# Designing a minibinder against stringent starvation protein A

Stringent starvation protein A is a bacterial transcription regulator that associates with RNA polymerase. The version used here came from Alcaligenaceae, and the sequence may cover just one domain.

Target sequence: MCNIFAHSFRKHLGVIMILYTNRQYSSPYALSVYATLLEKGLPFELRTIDLTAGEHTEASYSQLSLTSRVPTLTIDDFSLSESSAIIEYLEERYAPPDFASVFPHNPRHRARARQLQAWVRSDLGALREERQTTVIYGQKNLQPLSPEGQKAAHKLLAAADTLIDEEGGHLFGTWSIADVDFSVMLNRLCANGDPVPHKVQRYVERQSARPCVESWWAFARQQS

The binding site brought together the target's N-terminal helix and following loop, a helix-loop-strand segment, and a helix near the C-terminus. Facing it was a 64-residue helical minibinder.

Starting design: MTLEEQVEEQMEKVLDSDPSTLKENADELAKAVIEFAMEELGMTKEQAQSYAANVVHIVKMNRR

A model of the two together, with the target as the first chain:
């Protein structure tokens, strides 16, 4: 049995990678990059930017982050923002056999994973606004969803009904980064106590327990 | 032994840890990584601590 982890670890121990996130650790897209780095066994420093203080608009940050947003990943003198672009770069640069893939092997499943990633980043605005990820580790939002929020939640839950089997397993049989992105979007409802089908609750609980996800929320609770 | 080699040695101990030895071995790995990060990568202590926490977590995720 080849010891791929130990070999890859030795090759990257000296590479300086810095992942930038917001001080509140509330960015699900920073979490997505964090999970990717952990699953690939890539050493990195996690660093915070105070968005409420406007640090993301200061020259020092805007020079390293083309979009002036979190997440931004730097690898030595190279920097890249936008979580989906970062994850695709990491997948290409740190590929099997030396590094674990975070996407499904099957081409149709890979397409679906990318579809889900793009979807949760571009749609469901009312839900994202009314159930911010801070409900996952902080205070629940006791206000009922607005009509727009309800419509977004229904749309999300309809997709979940299609994609999640009755056992609440990984979307494509094996774990992929789409399980992080999709489960976190659903967890905005689950963690807030909004009604969801039992299989959705089980799916979210299982994905949240994965070490690369669990450690993020545990760390966020300690820092907040 | 180089600092990098010390990290690799401590990594192997964590990879082979059982529940009773894991905490001590993880603490030793963290110390080795902090020294490596400060001396070889030019990190401040705070930066090295963050780096080491993630390295230790990665190695723990890969325990045999």
């Amino acid at each position: 049995m080849c010891n791929i982890f130990a070999h890859s670890f030795r090759k990257h121990l000296g590479v300086i990678m810095i992942l930038y996130t917001n001080r509140q650790y509330s960015s699900p897209y920073a979490l997505s990059v964090y999970a990717t780095l952990l699953e690939k066994g890539l050493p990195f420093e996690l660093r915070t930017i105070d968005l409420t203080a406007g640090e993301h608009t200061e020259a020092s940050y805007s020079q390293l982050s083309l979009t002036s947003r979190v997440p931004t990943l730097t690898i030595d003198d190279f920097s890249l923002s936008e979580s989906s672009a970062i994850i695709e770069y990491l997948e290409e640069r740190y590929a099997p056999p030396d590094f674990a893939s975070v996407f499904p092997h099957n081409p149709r499943h890979r397409a679906r994973a990318r579809q889900l990633q793009a979807w949760v980043r571009s749609d469901l605005g009312a839900l994202r606004e009314e159930r911010q990820t801070t409900v996952i580790y902080g205070q629940k939002n006791l206000q009922p969803l607005s009509p727009e929020g309800q419509k977004a939640a229904h749309k999300l839950l309809a997709a979940a009904d299609t994609l999640i089997d009755e056992e609440g397993g990984h979307l494509f049989g094996t774990w992929s980064i789409a399980d992080v992105d999709f489960s976190v979007m659903l967890n905005r409802l689950c963690a807030n106590g909004d009604p969801v089908p039992h299989k959705v609750q089980r799916y979210v609980e299982r994905q949240s327990a994965r070490p690369c996800v669990e450690s993020w929320w545990a760390f966020a609770r300690q820092q907040s | 032994m180089t600092l990098e080699e010390q990290v690799e040695e401590q990594m192997e101990k964590v990879l082979d840890s059982d529940p009773s030895t894991l905490k001590e071995n993880a603490d030793e790995l963290a110390k080795a990584v902090i020294e490596f990060a400060m001396e070889e990568l030019g990190m401040t202590k705070e930066q090295a601590q963050s780096y080491a926490a993630n390295v230790v977590h990665i190695v723990k995720m890969n325990r045999r």

The binder's first helix lay against target F5, A6, F9, R10 and L13, and its second reached target L13, G14 and I16. Its third ran across target L38, P43 and F44, extending to P211 and S215.

All structures and binding changes here were computational predictions rather than laboratory observations. A script chose the replacements, and each mutant was built from and compared with the best design so far, the incumbent.

## The third helix and its neighbors

Y51→A with R64→Q gave a much worse predicted binder. Binder Y51 had rested on target P43 and F44 while hydrogen-bonding to the backbone of target L13, whereas binder R64 only grazed target N3. The mutant could not be placed reliably. Losing the tyrosine seemed the likelier cause, although the pair could not prove it.

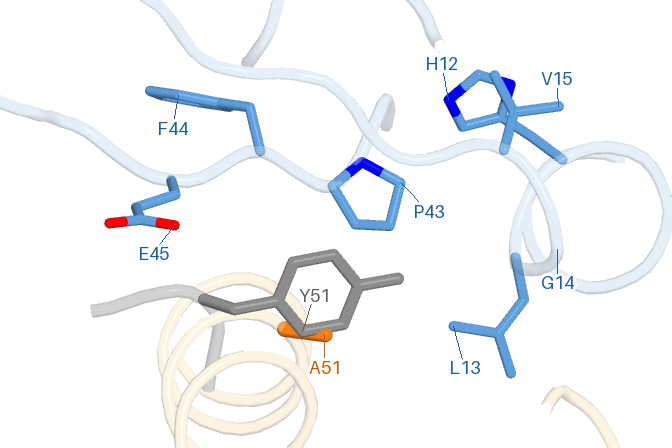
Y51→A near target L13, P43 and F44, with the old side chain in gray, the new one in orange and target residues in blue. These views use one predicted model apiece and draw its polar contacts as dashes; only those that persist from model to model count as bonds in the text.

Here's what Q47→K with V59→A did: it sharply lowered predicted affinity. Binder Q47 had leaned on target E45, and lysine brought a positive charge close to target R47. Alanine gave up the valine's contact with target F5 and F9, and backbone hydrogen bonds from binder Y51 and H57 also disappeared. Repulsion and lost packing could both have contributed.

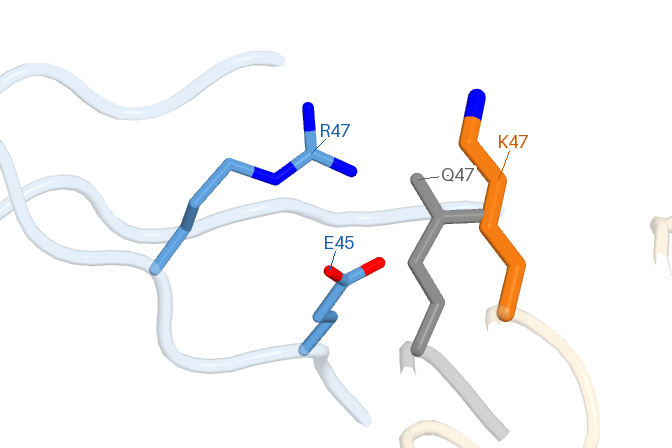
Q47→K beside target E45 and R47.

Mutant Q47→L behaved as a severely compromised binder in the model. The binder adopted a different pose, with the leucine against target F44 and F219 instead of E45. A hydrophobic side chain was probably a poor match for the original, charged surroundings.

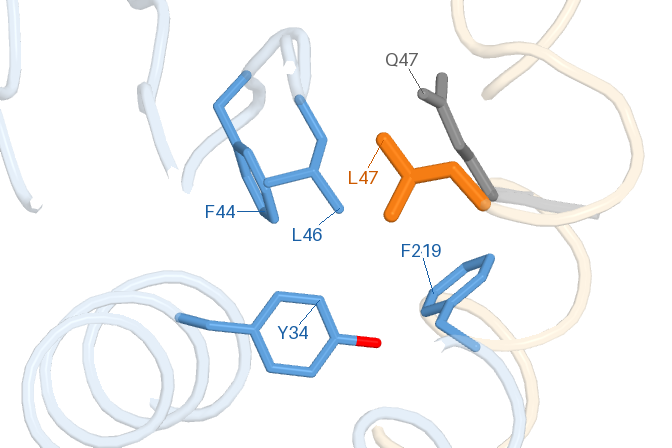
Q47→L with target F44 and F219, the old binder overlaid on the new pose.

Next came L15→I with I58→V, and predicted binding was greatly diminished. Binder L15 had touched target F5, while binder I58 nestled among target F5, L38, G41 and L42. No dependable pose emerged. Both replacements preserved hydrophobicity, suggesting that shape mattered at one or both positions.

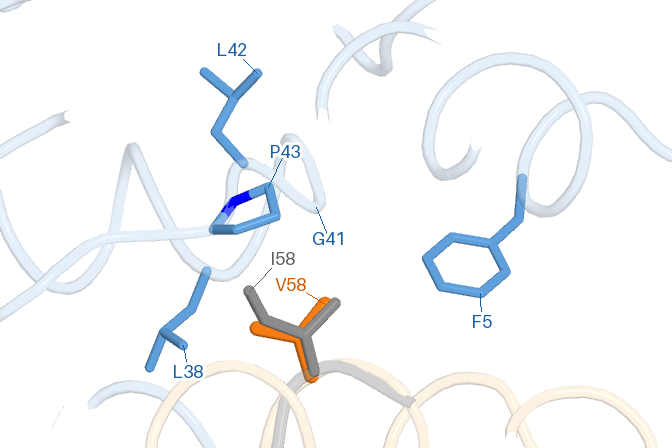
I58→V among target F5, L38, G41 and L42, the mutant overlaid on the earlier pose.

## Around the target's N-terminal helix and loop

V7→W made a worse predicted binder. The tryptophan kept the valine's contact with target L13 and added target F9, but binder F36 lost touch with target G14. The bulky ring may have disturbed neighboring packing, offsetting the surface it covered.

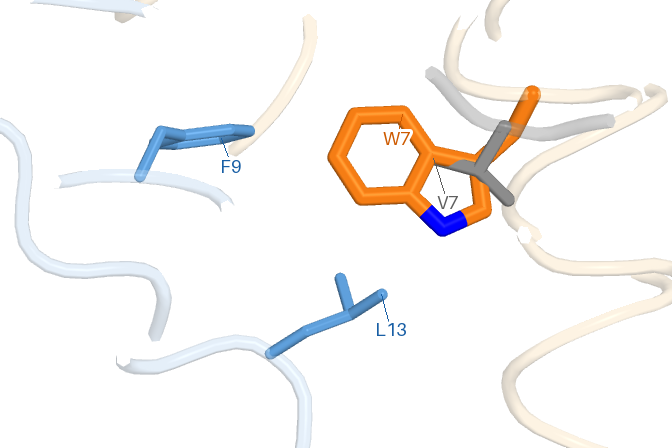
V7→W against target F9 and L13.

F36→N with M61→W lowered modelled affinity substantially. Binder F36 had covered target L13 and G14, where the small, polar asparagine made no lasting contact. At binder position 61, tryptophan kept target P211 but traded L38 for R210. Binder I58 also lost target L42, and binder H57 its backbone hydrogen bond. Weaker hydrophobic packing at both sites was a plausible explanation.

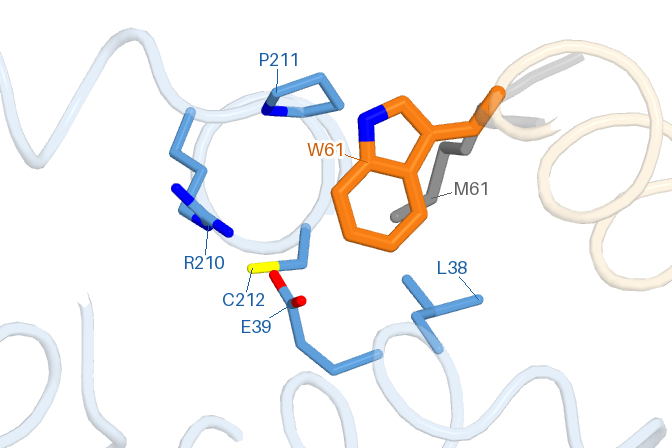
M61→W near target L38, R210 and P211.

The mutant carrying F36→M and L41→V behaved as a heavily compromised binder in the prediction. Methionine retained target L13 and valine retained target I16, but neither reached target G14 as their predecessors had. Glycine has no side chain, so bulky partners may have been needed to meet the loop there.

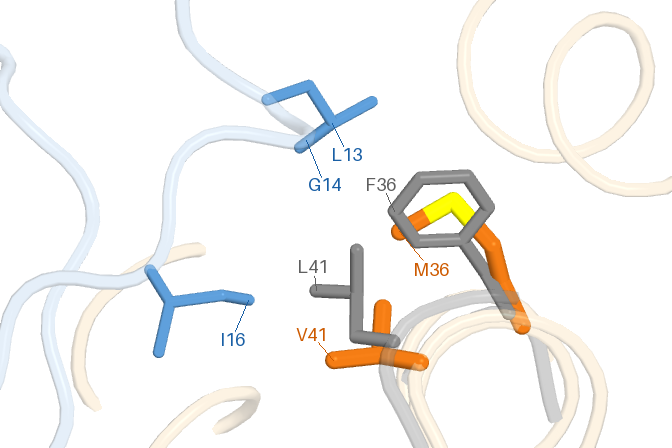
F36→M and L41→V beside target L13, G14 and I16.

## Along the target's strand

When Y51→H was examined, predicted binding was greatly diminished. The mutant had no reliable pose. Histidine is shorter and more polar than tyrosine, and probably could not both cover target P43 and F44 and reach the backbone of target L13. This single replacement supported the suspicion raised by alanine at the same position.

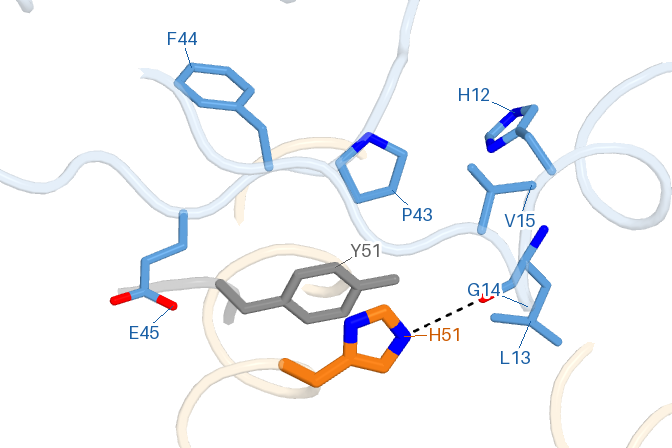
Y51→H near target L13, G14, P43 and F44.

N54→L with I58→N produced a far worse predicted binder. Binder N54 had touched target F44 and hydrogen-bonded to its backbone, a bond that leucine's side chain cannot make. Meanwhile, a polar amide replaced binder I58 in its hydrophobic niche. The model found no convincing arrangement, and either mismatch could have been responsible.

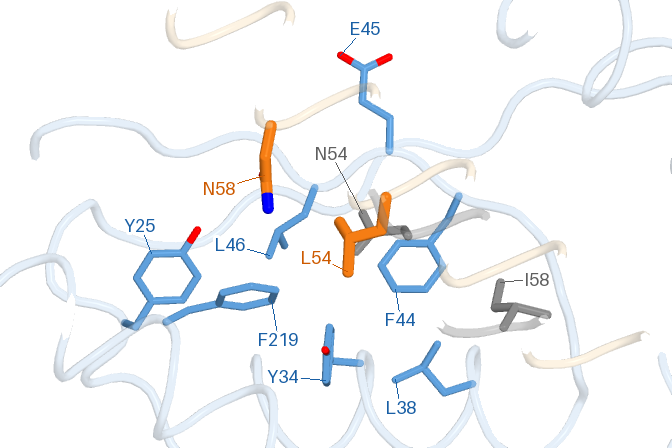
N54→L and I58→N, with target L38, F44 and L46.

Here's what Q47→E did: it raised predicted affinity. Glutamate kept the contact with target E45 and formed a salt bridge to target R47. Elsewhere, binder E12 gained a salt bridge to target R10. These attractions apparently outweighed the nearby negative charge of target E45, consistent with the earlier lysine and leucine results. This mutant became the incumbent.

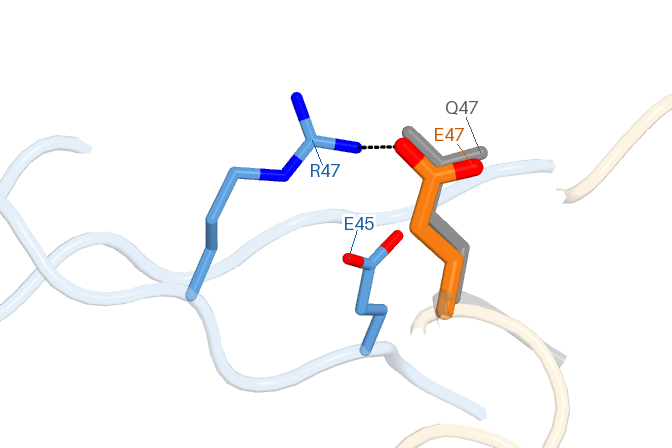
Q47→E beside target E45 and R47.

## The first helix and the end of the third

Mutant E4→L with H57→I behaved as an improved binder in the model. Binder E4 had only brushed target R10 and L13, whereas leucine settled against L13. At binder position 57, isoleucine kept target L38 and added F219, giving up the histidine's hydrogen bonds to target P211 and S215. Binder M61 gained target E39, while binder L41 lost target I16. Hydrophobic contact may have compensated for the lost bonds, though neither replacement was isolated. Both passed into the new incumbent.

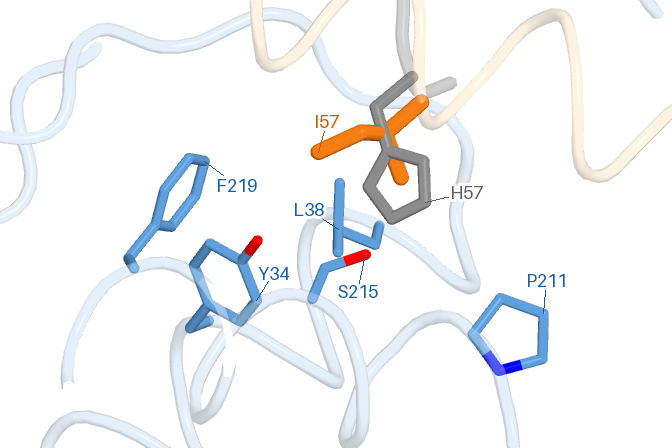
H57→I among target L38, P211, S215 and F219.

With L4→D and N54→W, predicted binding was severely diminished. No trustworthy pose remained to inspect. Aspartate was presumably a poorer partner than leucine for target L13, and tryptophan put a large ring where asparagine had bonded to the backbone of target F44.

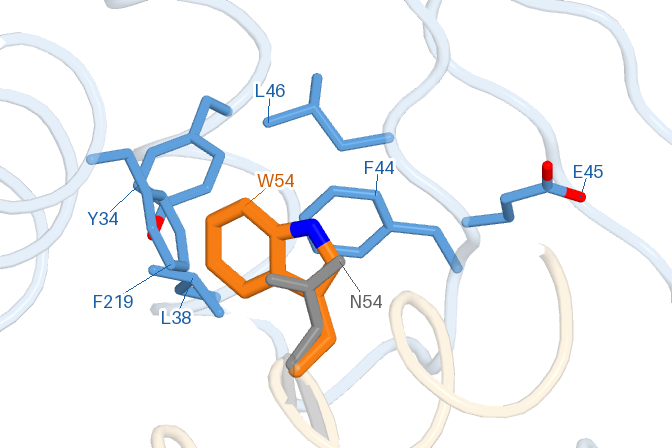
N54→W near target Y34, F44 and L46, the mutant overlaid on the earlier pose.

M61→A with N62→K yielded a much worse predicted binder. Binder M61 had spanned target L38, E39 and P211, and binder N62 had rested on target F5. The mutant's placement was uncertain, so the contacts could not distinguish lost methionine packing from a poorly accommodated lysine.

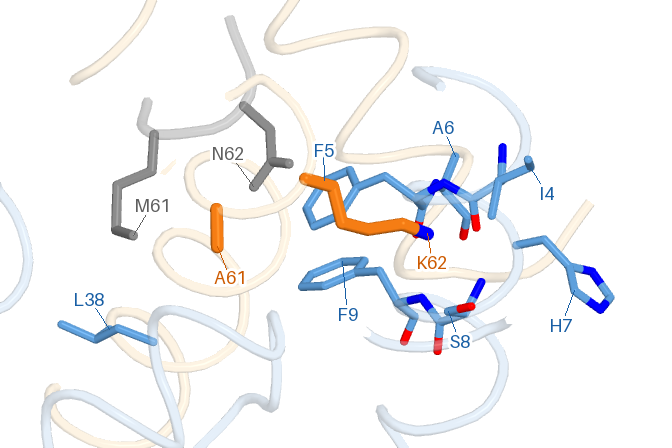
M61→A and N62→K near target F5 and L38, the mutant overlaid on the earlier pose.

L4→V with I57→V left predicted affinity essentially unchanged. Binder V4 only skimmed target L13, and binder V57 kept target L38 while exchanging F219 for S215. Binder F36 and L41 regained target G14 and I16, respectively, perhaps balancing the smaller side chains. The incumbent stayed.

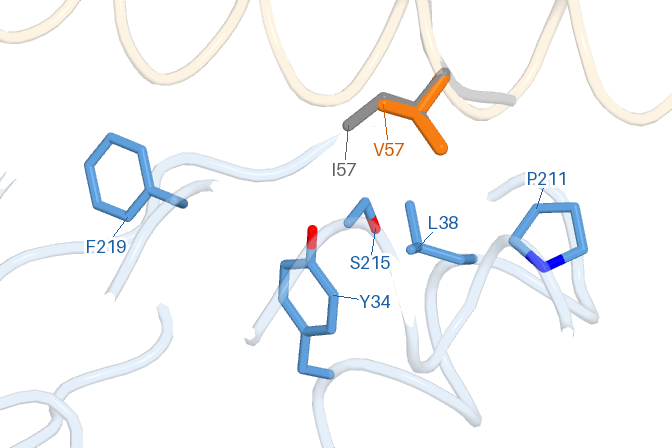
I57→V among target L38, S215 and F219.

The mutant combining L4→K and A53→R behaved as a better binder in the prediction. Lysine preserved the contact with target L13 and added a hydrogen bond to the backbone of target R10. Binder A53 had made no consistent contact, but arginine reached target F219, which binder I57 relinquished. Binder F36 also touched target G14, and binder Y51 bonded to that glycine's backbone. Both long side chains offered hydrocarbon stems for packing, so either might have helped. The pair was carried forward as the incumbent.

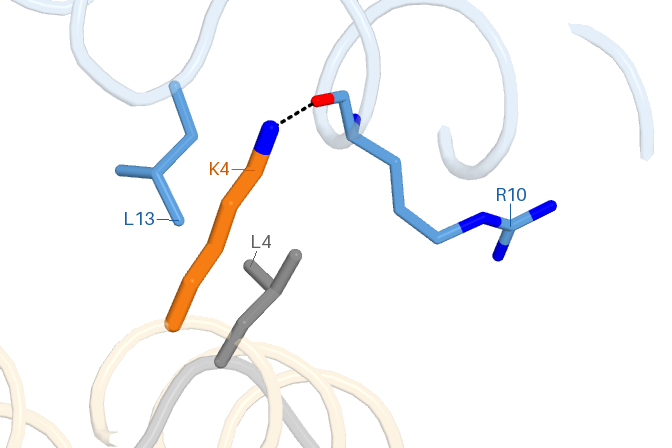
L4→K beside target R10 and L13.

K4→E was examined on its own, and predicted binding was diminished. Glutamate lost the lysine's backbone hydrogen bond and made only glancing contact with target R10 and L13. Binder E12 lost its salt bridge, and binder Y51 switched its bond from target G14 back to L13. Although a nearby arginine might seem to invite an acid, packing and backbone bonding apparently mattered more here.

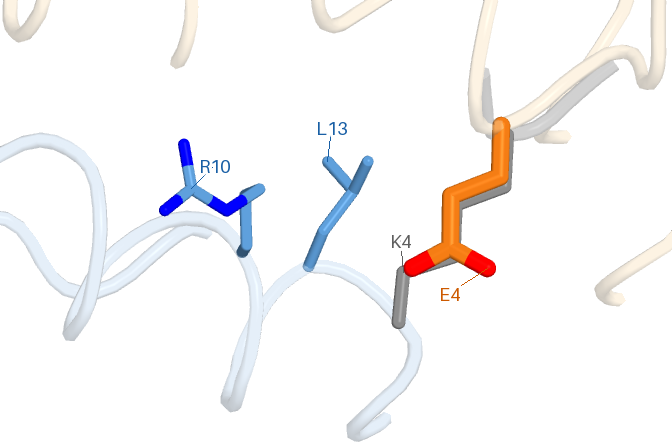
K4→E beside target R10 and L13.

## The strand and the adjoining hydrophobic patch

E47→K with I58→E gave a far worse predicted binder. The model could not settle on a pose. Lysine replaced the acidic partner of target R47 with a like charge, and glutamate introduced a charge where isoleucine had fitted among target F5, L38, G41 and L42. Either could have been costly.

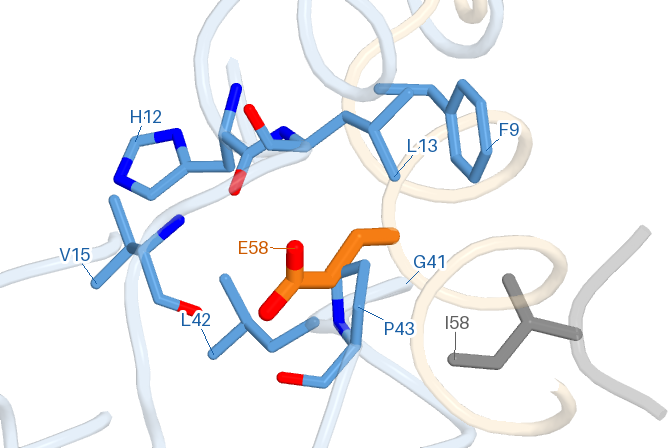
I58→E near target G41, L42 and P43, the mutant overlaid on the earlier pose.

## What this target wants from a binder

The best design carried E4→K, Q47→E, A53→R and H57→I. It had a confidently modelled interface and was predicted to bind far better than the starting design.

Final design: MTLKEQVEEQMEKVLDSDPSTLKENADELAKAVIEFAMEELGMTKEEAQSYARNVVIIVKMNRR

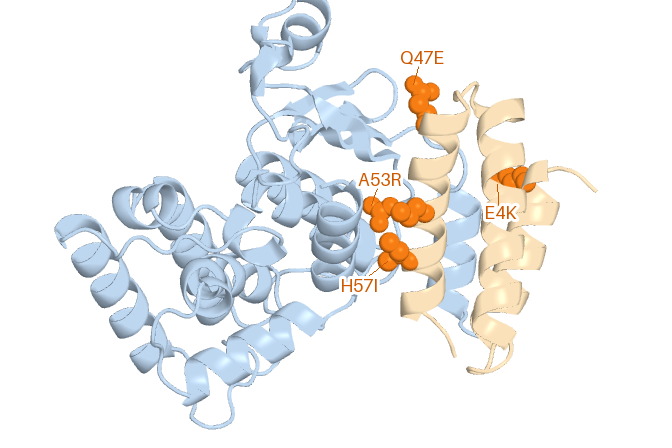
The whole final complex, with the target in pale blue, the binder in pale orange and side chains that differ from the start as orange spheres.

The predictions favored a closely fitted hydrophobic center. Binder M11, L15, V55, I58, V59 and M61 covered target F5, F9, L38 and their neighbors, while binder F36 and L41 met the loop at target G14. Tyrosine at binder position 51 supplied both packing and a backbone hydrogen bond, and histidine could not substitute. Binder N54 and I58 also appeared worth preserving, although they were only ever changed alongside other residues.

Around that center, the predictions favored glutamate at binder position 47, opposite target R47, and lysine over glutamate at position 4. Isoleucine or valine at position 57 and arginine at position 53 suited the region around target L38 and F219, again on evidence from paired replacements.

The predictions argued against tryptophan at binder position 7, leucine or lysine at position 47, and shrinking or adding polarity to the central hydrophobic residues.